# Mutations in a minibinder for GlvR

The target is the HTH-type transcriptional regulator GlvR from Thomasclavelia ramosa.

Target sequence: MLINQLDDEIIKNLSQSELYILHYVYDHPDEVIDMSIQELAKAVAFSSATILRFCKKLNFSGFAEFKFALKQQNKEIANLKKPISSMDSITSLYDDID

Starting binder: MSELEKKIEEITETDIRFAVKMIRKGVSADKLYWLAPYLIPRIRKAHAGDDPEEVERLARKAADRLLAAIEEAERRRKAAEAQ

This is the structural model for those sequences.
């Protein structure tokens, strides 16, 4: 998962705005890989400059490298294919998130 | 459970997974509580064509579940750190 590849110290120190952007990406992974930086900026109500800084804070060179990493994560998730129903309980979610 | 409730639970579970991952990475629960009130309008928009009273009831239930999950995840992380 893309989130698992990110440095814990970086993730721990994200601002609320950056967590909002990350959540949007997490919630719309198939859509974001087909967006321009301007389209994502509009979707999250930030500037393209803010999106670029977000990508660099996550140690990507820019939006294109960020999208490539997200695209690879989407392929890995599809290949793992866990049933949604096995993830219904709070306990199951904690044990099976990875 | 109804078809509507199943669909709303899927939306809710995505947010729970995100929040639990962030907490496991060290994000404070304080930075994640905004997810719960944010979930309600997202569910309303996704189900605008369904019974609005039932959608509202289920959306509030989902927000409560998300808050409980955030708090439980933080409790588990703190317990693990104490060992």
């Amino acid at each position: 998962m893309l989130i698992n590849q990110l440095d814990d110290e970086i993730i721990k120190n994200l601002s609320q705005s950056e967590l909002y952007i990350l959540h949007y990406v997490y919630d719309h992974p198939d859509e974001v890989i087909d967006m321009s930086i301007q389209e994502l900026a509009k979707a999250v109500a930030f500037s393209s400059a803010t999106i670029l800084r977000f990508c660099k804070k996550l140690n990507f060179s820019g939006f294109a490298e960020f999208k490539f990493a997200l695209k690879q994560q989407n392929k890995e998730i599809a290949n793992l294919k866990k049933p949604i129903s096995s993830m219904d309980s709070i306990t199951s979610l904690y044990d099976d998130i990875d | 459970m109804s078809e509507l409730e199943k669909k709303i639970e899927e939306i809710t579970e995505t947010d729970i997974r995100f929040a639990v991952k962030m907490i496991r990475k060290g994000v404070s629960a304080d930075k994640l509580y905004w997810l719960a009130p944010y979930l309600i309008p997202r569910i309303r928009k996704a189900h605008a064509g369904d019974d609005p009273e039932e959608v509202e009831r289920l959306a509030r239930k989902a927000a409560d579940r998300l808050l409980a999950a955030i708090e439980e995840a933080e409790r588990r992380r703190k317990a693990a750190e104490a060992q």

All structures are computer models, and all effects on binding are predicted from them rather than measured.

## The surface around target Leu19 and His23

Trial 1 makes the mutation Leu35→Phe in binder helix 2, where the leucine rests against target His23. Relative to the current lead, the starting design, this makes a much poorer predicted binder. The ring reaches target Leu19, Tyr20 and His23, but binder Met22 loses target Ile11 and Leu22, and binder Tyr38 loses its hydrogen bond to target Tyr20. The added bulk probably displaces neighbouring contacts.

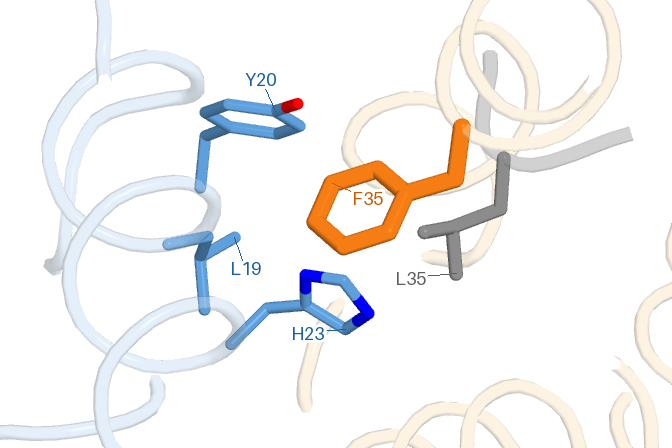
Leu35→Phe beside target Leu19, Tyr20 and His23, with the old side chain in gray, the new one in orange and target residues in blue. Dashes in these pictures mark polar contacts in a single prediction; some don't hold up in repeat predictions, and the text doesn't count them.

Trial 2 combines Thr14→Val, Asp15→Leu and Arg17→Lys in helix 1. The threonine touches target Tyr26, the aspartate hydrogen-bonds to target His23, and the arginine lies against target Met87 and Leu93. We would expect binding to be far weaker than the current lead's. The variant has no reliable modelled placement. Losing the hydrogen bond may contribute, but the three effects cannot be separated.

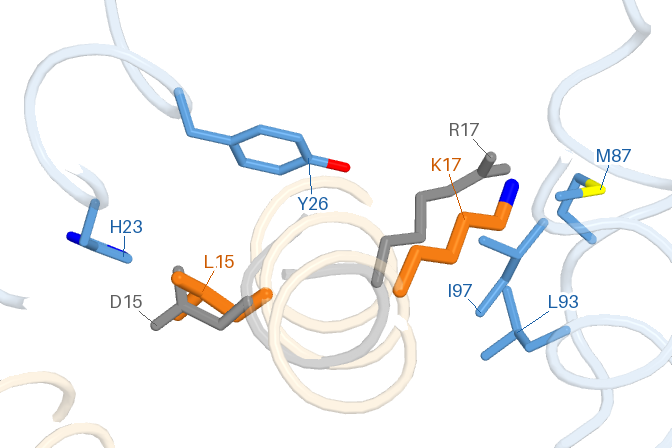
Arg17→Lys and Asp15→Leu, overlaid on the earlier design's pose, with target His23, Tyr26, Met87 and Leu93.

Trial 3 introduces Met22→Phe, Leu35→Trp and Arg76→His. The methionine sits among target Ile3, Ile11, Leu19 and Leu22, the leucine meets target His23, and the arginine meets target Tyr94. The prediction is a much worse binder, with an uncertain binding mode. Crowding at position 35 would agree with trial 1, although either other mutation could be responsible.

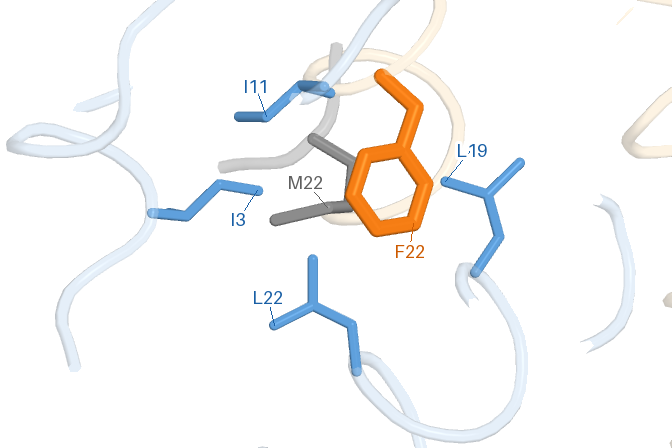
Met22→Phe among target Ile3, Ile11, Leu19 and Leu22.

Trial 4 tests Phe18→Tyr, Arg24→Gln and Leu32→Phe. The original phenylalanine contacts target Ile3, Leu22, His23 and Tyr26, the arginine hydrogen-bonds to the backbone of target Tyr94, and the leucine only grazes target Leu19. Together, these mutations make a far poorer predicted binder than the current lead. No dependable complex emerges. A hydroxyl in largely nonpolar surroundings is one possible cost among several.

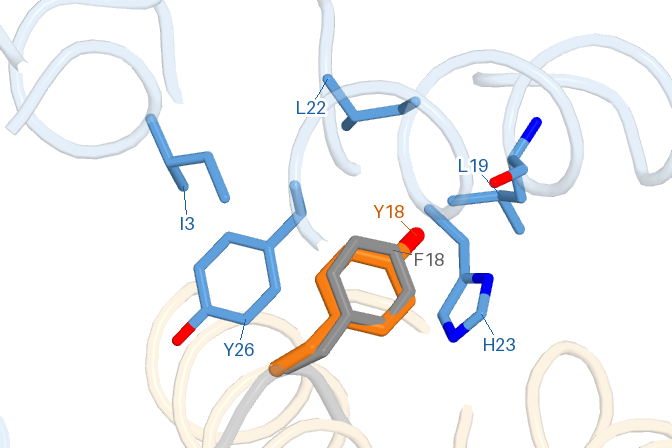
Phe18→Tyr, superimposed on the earlier design's pose, with target Ile3, Leu22, His23 and Tyr26.

Trial 5 brings together Met22→Ile, Arg24→Lys and Val27→Asn. It alters the methionine in the target's hydrophobic cluster, the arginine at target Tyr94, and a loop valine touching target Ile11. For this variant, expected binding is much weaker than the current lead's, and its position on the target is unresolved. Branching at 22 or polarity at 27 might disturb the fit around Ile11, but neither is tested alone.

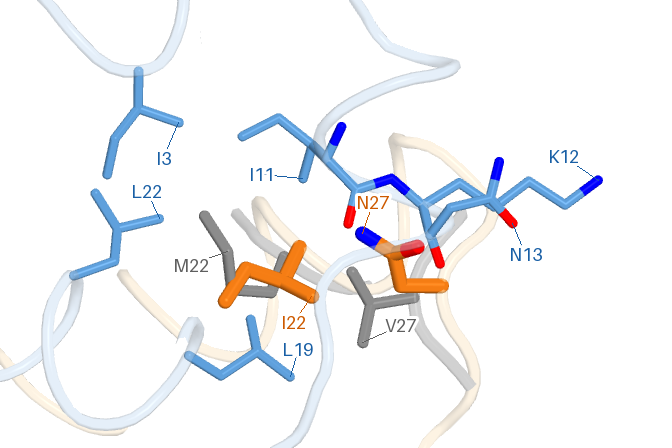
Met22→Ile and Val27→Asn, placed on the earlier design's pose, near target Ile3, Ile11, Leu19 and Leu22.

## Binder helix 1

Trial 6 reverses a charge with Arg17→Glu, where the arginine contacts target Met87 and Leu93. Predicted binding is essentially unchanged, and the starting design remains the current lead. The glutamate instead hydrogen-bonds to target Tyr26, while binder Val20 and Lys21 lose target Ile97. The gain and losses may offset each other.

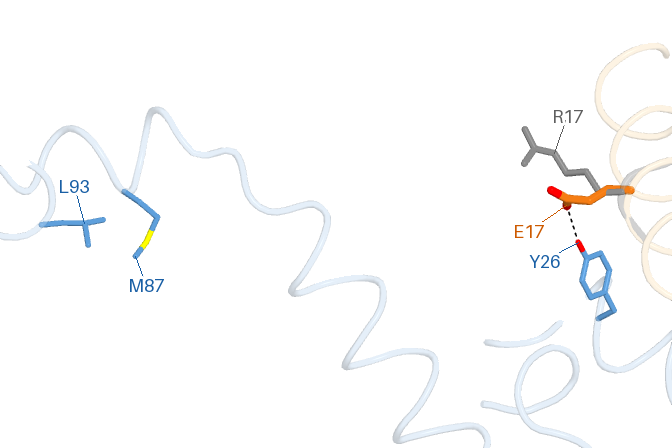
Arg17→Glu with target Tyr26, Met87 and Leu93.

Trial 7 replaces three charged residues through Asp15→Leu, Lys21→Met and Arg24→Leu. The aspartate bonds to target His23, the lysine lies against target Ile3 and Ile97, and the arginine bonds to the target's Tyr94 backbone. The result is a far poorer predicted binder than the current lead. The binder shifts, bringing Leu15 against target His23, Met21 against target Tyr26, and Leu24 against target Asp96 and Ile97. Both hydrogen bonds disappear, and they may have helped hold the helix in register.

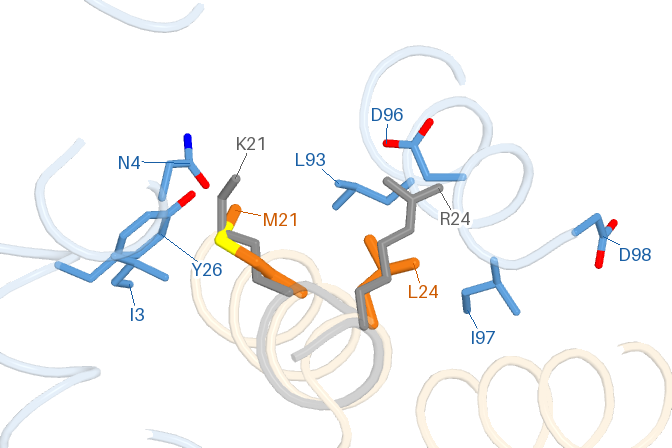
Lys21→Met and Arg24→Leu near target Ile3, Tyr26, Asp96 and Ile97.

Trial 8 makes Lys21→Ile alone, replacing the lysine that touches target Ile3 and Ile97. We would expect stronger binding than the current lead's, and this variant takes its place. The isoleucine keeps the Ile3 contact, though not Ile97, and binder Lys25 now also rests against its salt-bridge partner, target Asp8. A compact, uncharged side chain plausibly suits this nonpolar spot better than lysine.

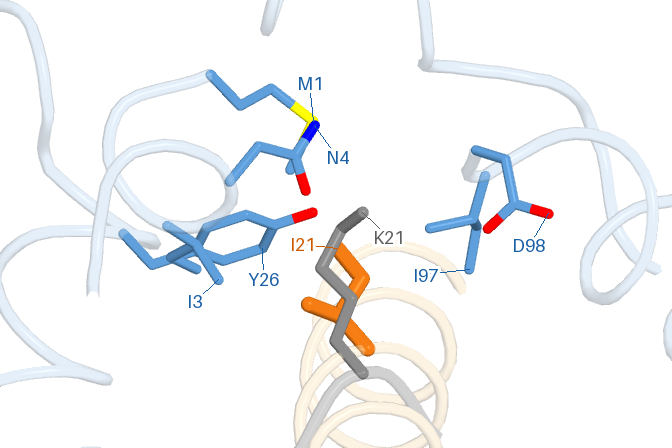
Lys21→Ile with target Ile3 and Ile97.

Trial 9, now on the Ile21 background, tests Phe18→Leu. The ring it removes spans target Ile3, Leu22, His23 and Tyr26. The prediction is a much worse binder. Leucine no longer reaches target Leu22, while binder Thr14 loses target Tyr26 and binder Met22 loses target Ile11. Hydrophobicity alone seems insufficient without the ring's size and shape.

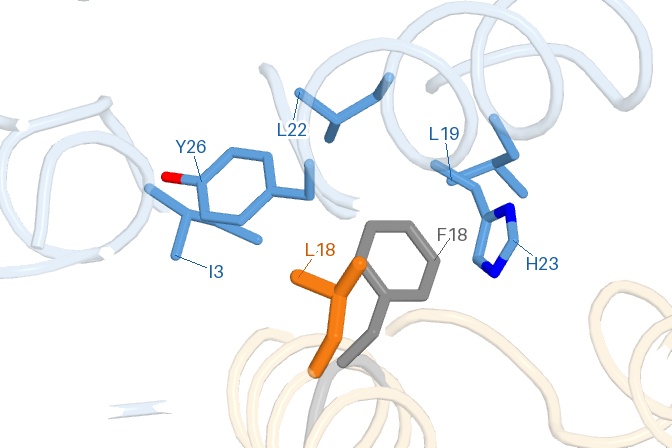
Phe18→Leu amid target Ile3, Leu22, His23 and Tyr26.

Trial 10 combines Glu13→Gln, Ile21→Glu and Arg76→Lys. In the current lead, the glutamate touches target Pro83 and bonds to the target's Ile84 backbone. The isoleucine meets target Ile3, and the arginine bonds to target Thr91 beside Tyr94. These mutations make a much poorer predicted binder, whose placement is uncertain. Returning a charge to position 21 is a plausible cause, though it is not isolated.

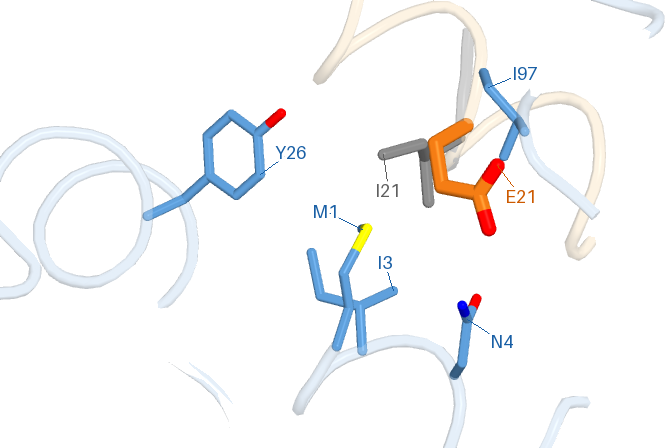
Ile21→Glu, overlaid on the earlier design's pose, near target Ile3 and Ile97.

Trial 11 makes Thr14→Ile, where the threonine touches target Tyr26. Expected binding is on par with the current lead's, and the mutation is not kept. Isoleucine makes the same contact, and binder Glu72 gains one with target Tyr94. The threonine hydroxyl appears dispensable.

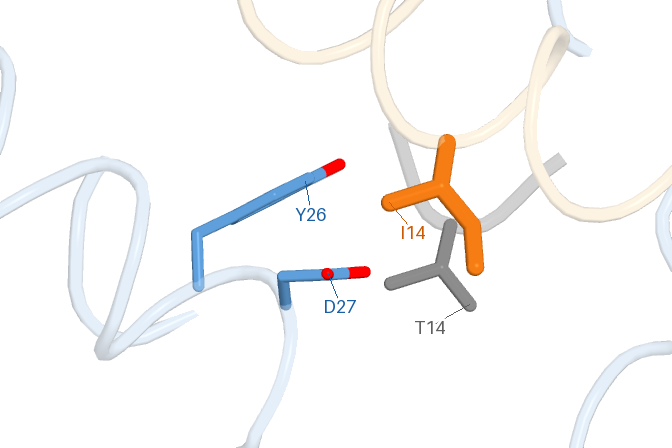
Thr14→Ile beside target Tyr26 and Asp27.

## Helix 3 and position 18 of the binder

Trial 12 introduces Arg65→Ile in helix 3. The arginine hydrogen-bonds to the backbone of target Ile84 and touches target Ser85. No appreciable change in binding is predicted. Isoleucine makes no persistent contact and binder Arg17 loses target Leu93, suggesting that these interactions contribute little.

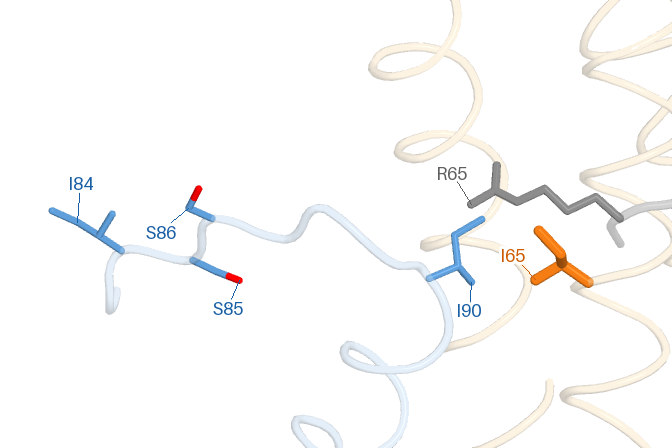
Arg65→Ile near target Ile84 and Ser85.

Trial 13 tests Phe18→Asn, again replacing the helix 1 ring that meets target Ile3, Leu22, His23 and Tyr26. Relative to the current lead, this makes a far poorer predicted binder. The modelled complex becomes unreliable. A small polar amide probably leaves this site underfilled, consistent with the leucine result.

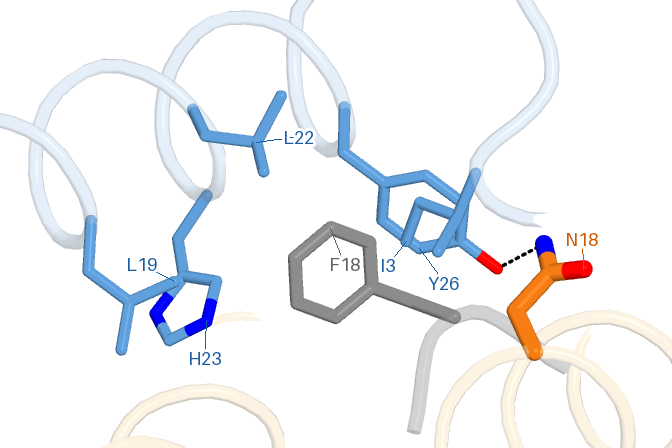
Phe18→Asn with target Ile3, Leu22, His23 and Tyr26.

Trial 14 makes Arg65→Tyr, removing the arginine at the target's Ile84–Ser85 loop. We would expect binding to match the current lead's. Tyrosine reaches target Met87 and Ile90, and binder Arg17 and Arg24 gain contacts with target Ile97. The contacts do not explain why these additions bring no benefit.

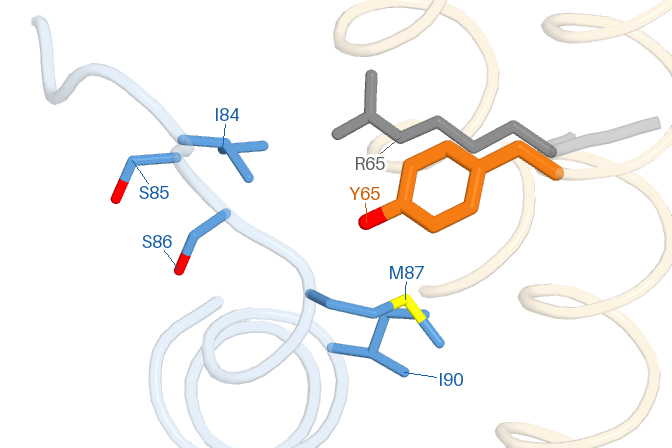
Arg65→Tyr with target Ile84, Ser85, Met87 and Ile90.

Trial 15 gives the same loop-contacting position the opposite charge, through Arg65→Glu. Again, predicted binding is about the same. Glutamate finds no lasting partner on the target. With positive, negative, aliphatic and aromatic residues all comparable, the position appears peripheral.

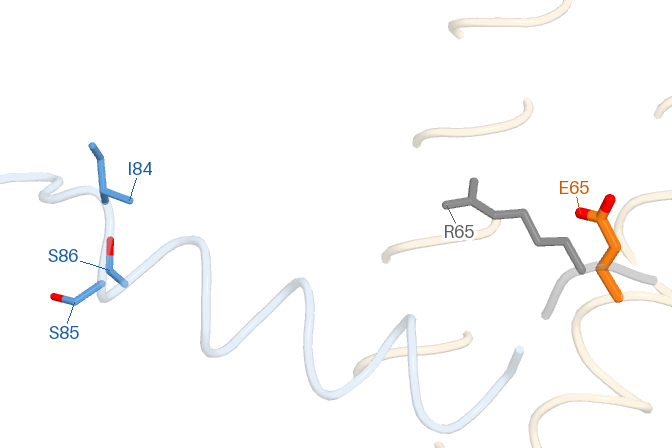
Arg65→Glu beside target Ile84, Ser85 and Ser86.

Trial 16 tests Arg76→Gln, where the arginine bonds to target Thr91 and lies against target Tyr94. The variant is a predicted equivalent of the current lead, which still carries only Lys21→Ile. Glutamine does not consistently reach the target, and binder Asp15 and Arg17 lose nonpolar contacts with target His23 and Leu93, respectively. Arg76 seems nonessential, which points toward the other mutations in trials 3 and 10.

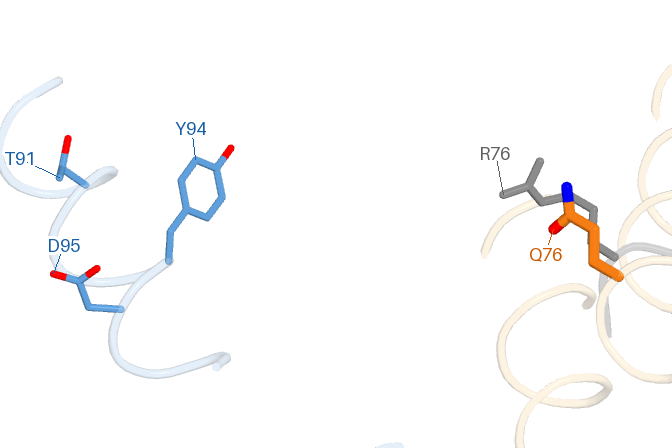
Arg76→Gln near target Thr91 and Tyr94.

## Polar contacts of helices 1 and 2

Trial 17 combines Asp15→Asn, Lys31→Arg and Lys61→Arg. The aspartate bonds to target His23 but lies near the like-charged target Asp27. Binder Lys31 bonds to the target's Leu14 backbone and touches target Leu19, while binder Lys61 has no regular contact. We would expect stronger binding than the current lead's, and all three mutations are kept.

Asn15 hydrogen-bonds to both target His23 and Asp27, and binder Tyr38 also bonds to Asp27. Arg31 bonds to target Gln16 and the backbone of target Leu14 and Ser15, whereas Arg61 stays clear of the target. Binder Lys25 moves its backbone hydrogen bond from target Ile3 to Asn4. Relieved repulsion and a broader hydrogen-bond network are likely explanations, but no single mutation can be credited.

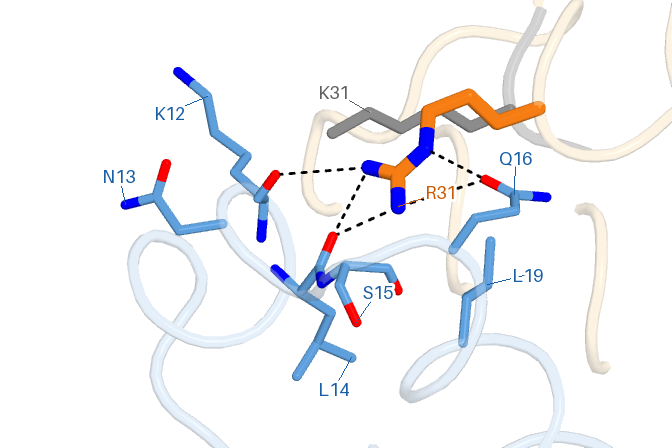
Lys31→Arg with target Leu14, Ser15, Gln16 and Leu19.

## The interface as a whole

The best design carries Asp15→Asn, Lys21→Ile, Lys31→Arg and Lys61→Arg. Its interface is modelled with confidence, and its predicted binding is far stronger than the starting design's.

Final binder: MSELEKKIEEITETNIRFAVIMIRKGVSADRLYWLAPYLIPRIRKAHAGDDPEEVERLARRAADRLLAAIEEAERRRKAAEAQ

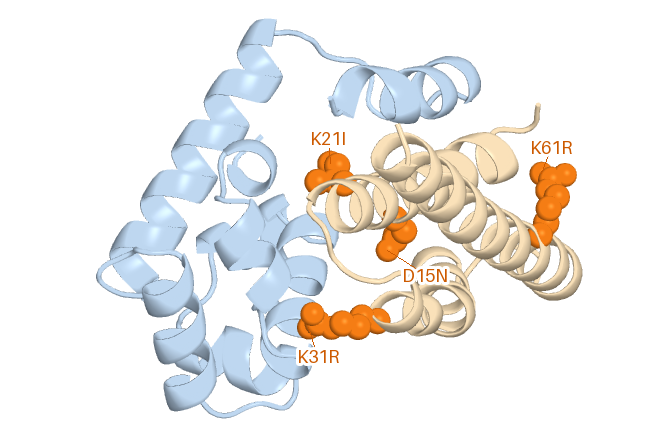
The final complex, with the target in pale blue, the binder in pale orange and side chains that differ from the start as orange spheres.

The predictions favor a closely fitted hydrophobic centre against target Ile3, Ile11, Leu19, Leu22, His23 and Tyr26. On the binder, this means phenylalanine at 18, a compact nonpolar residue such as isoleucine at 21, and leucine rather than an aromatic at 35. Met22 and Val27 complete the patch, although their replacements are tested only in combinations.

Around this centre, the models favor polar partners on the binder: a neutral amide at 15 for target His23 and Asp27, and arginine at 31 for target Leu14 through Gln16, two choices supported only jointly. Binder Arg24, Lys25 and Arg42 form modelled salt bridges with target Asp98, Asp8 and Asp27, respectively. Binder positions 14, 17, 65 and 76 tolerate the single substitutions tried. The predictions argue against shrinking Phe18, enlarging Leu35 or placing a charge at 21, and more tentatively against exchanging the hydrogen-bonding residues at 15 and 24 for hydrophobic ones.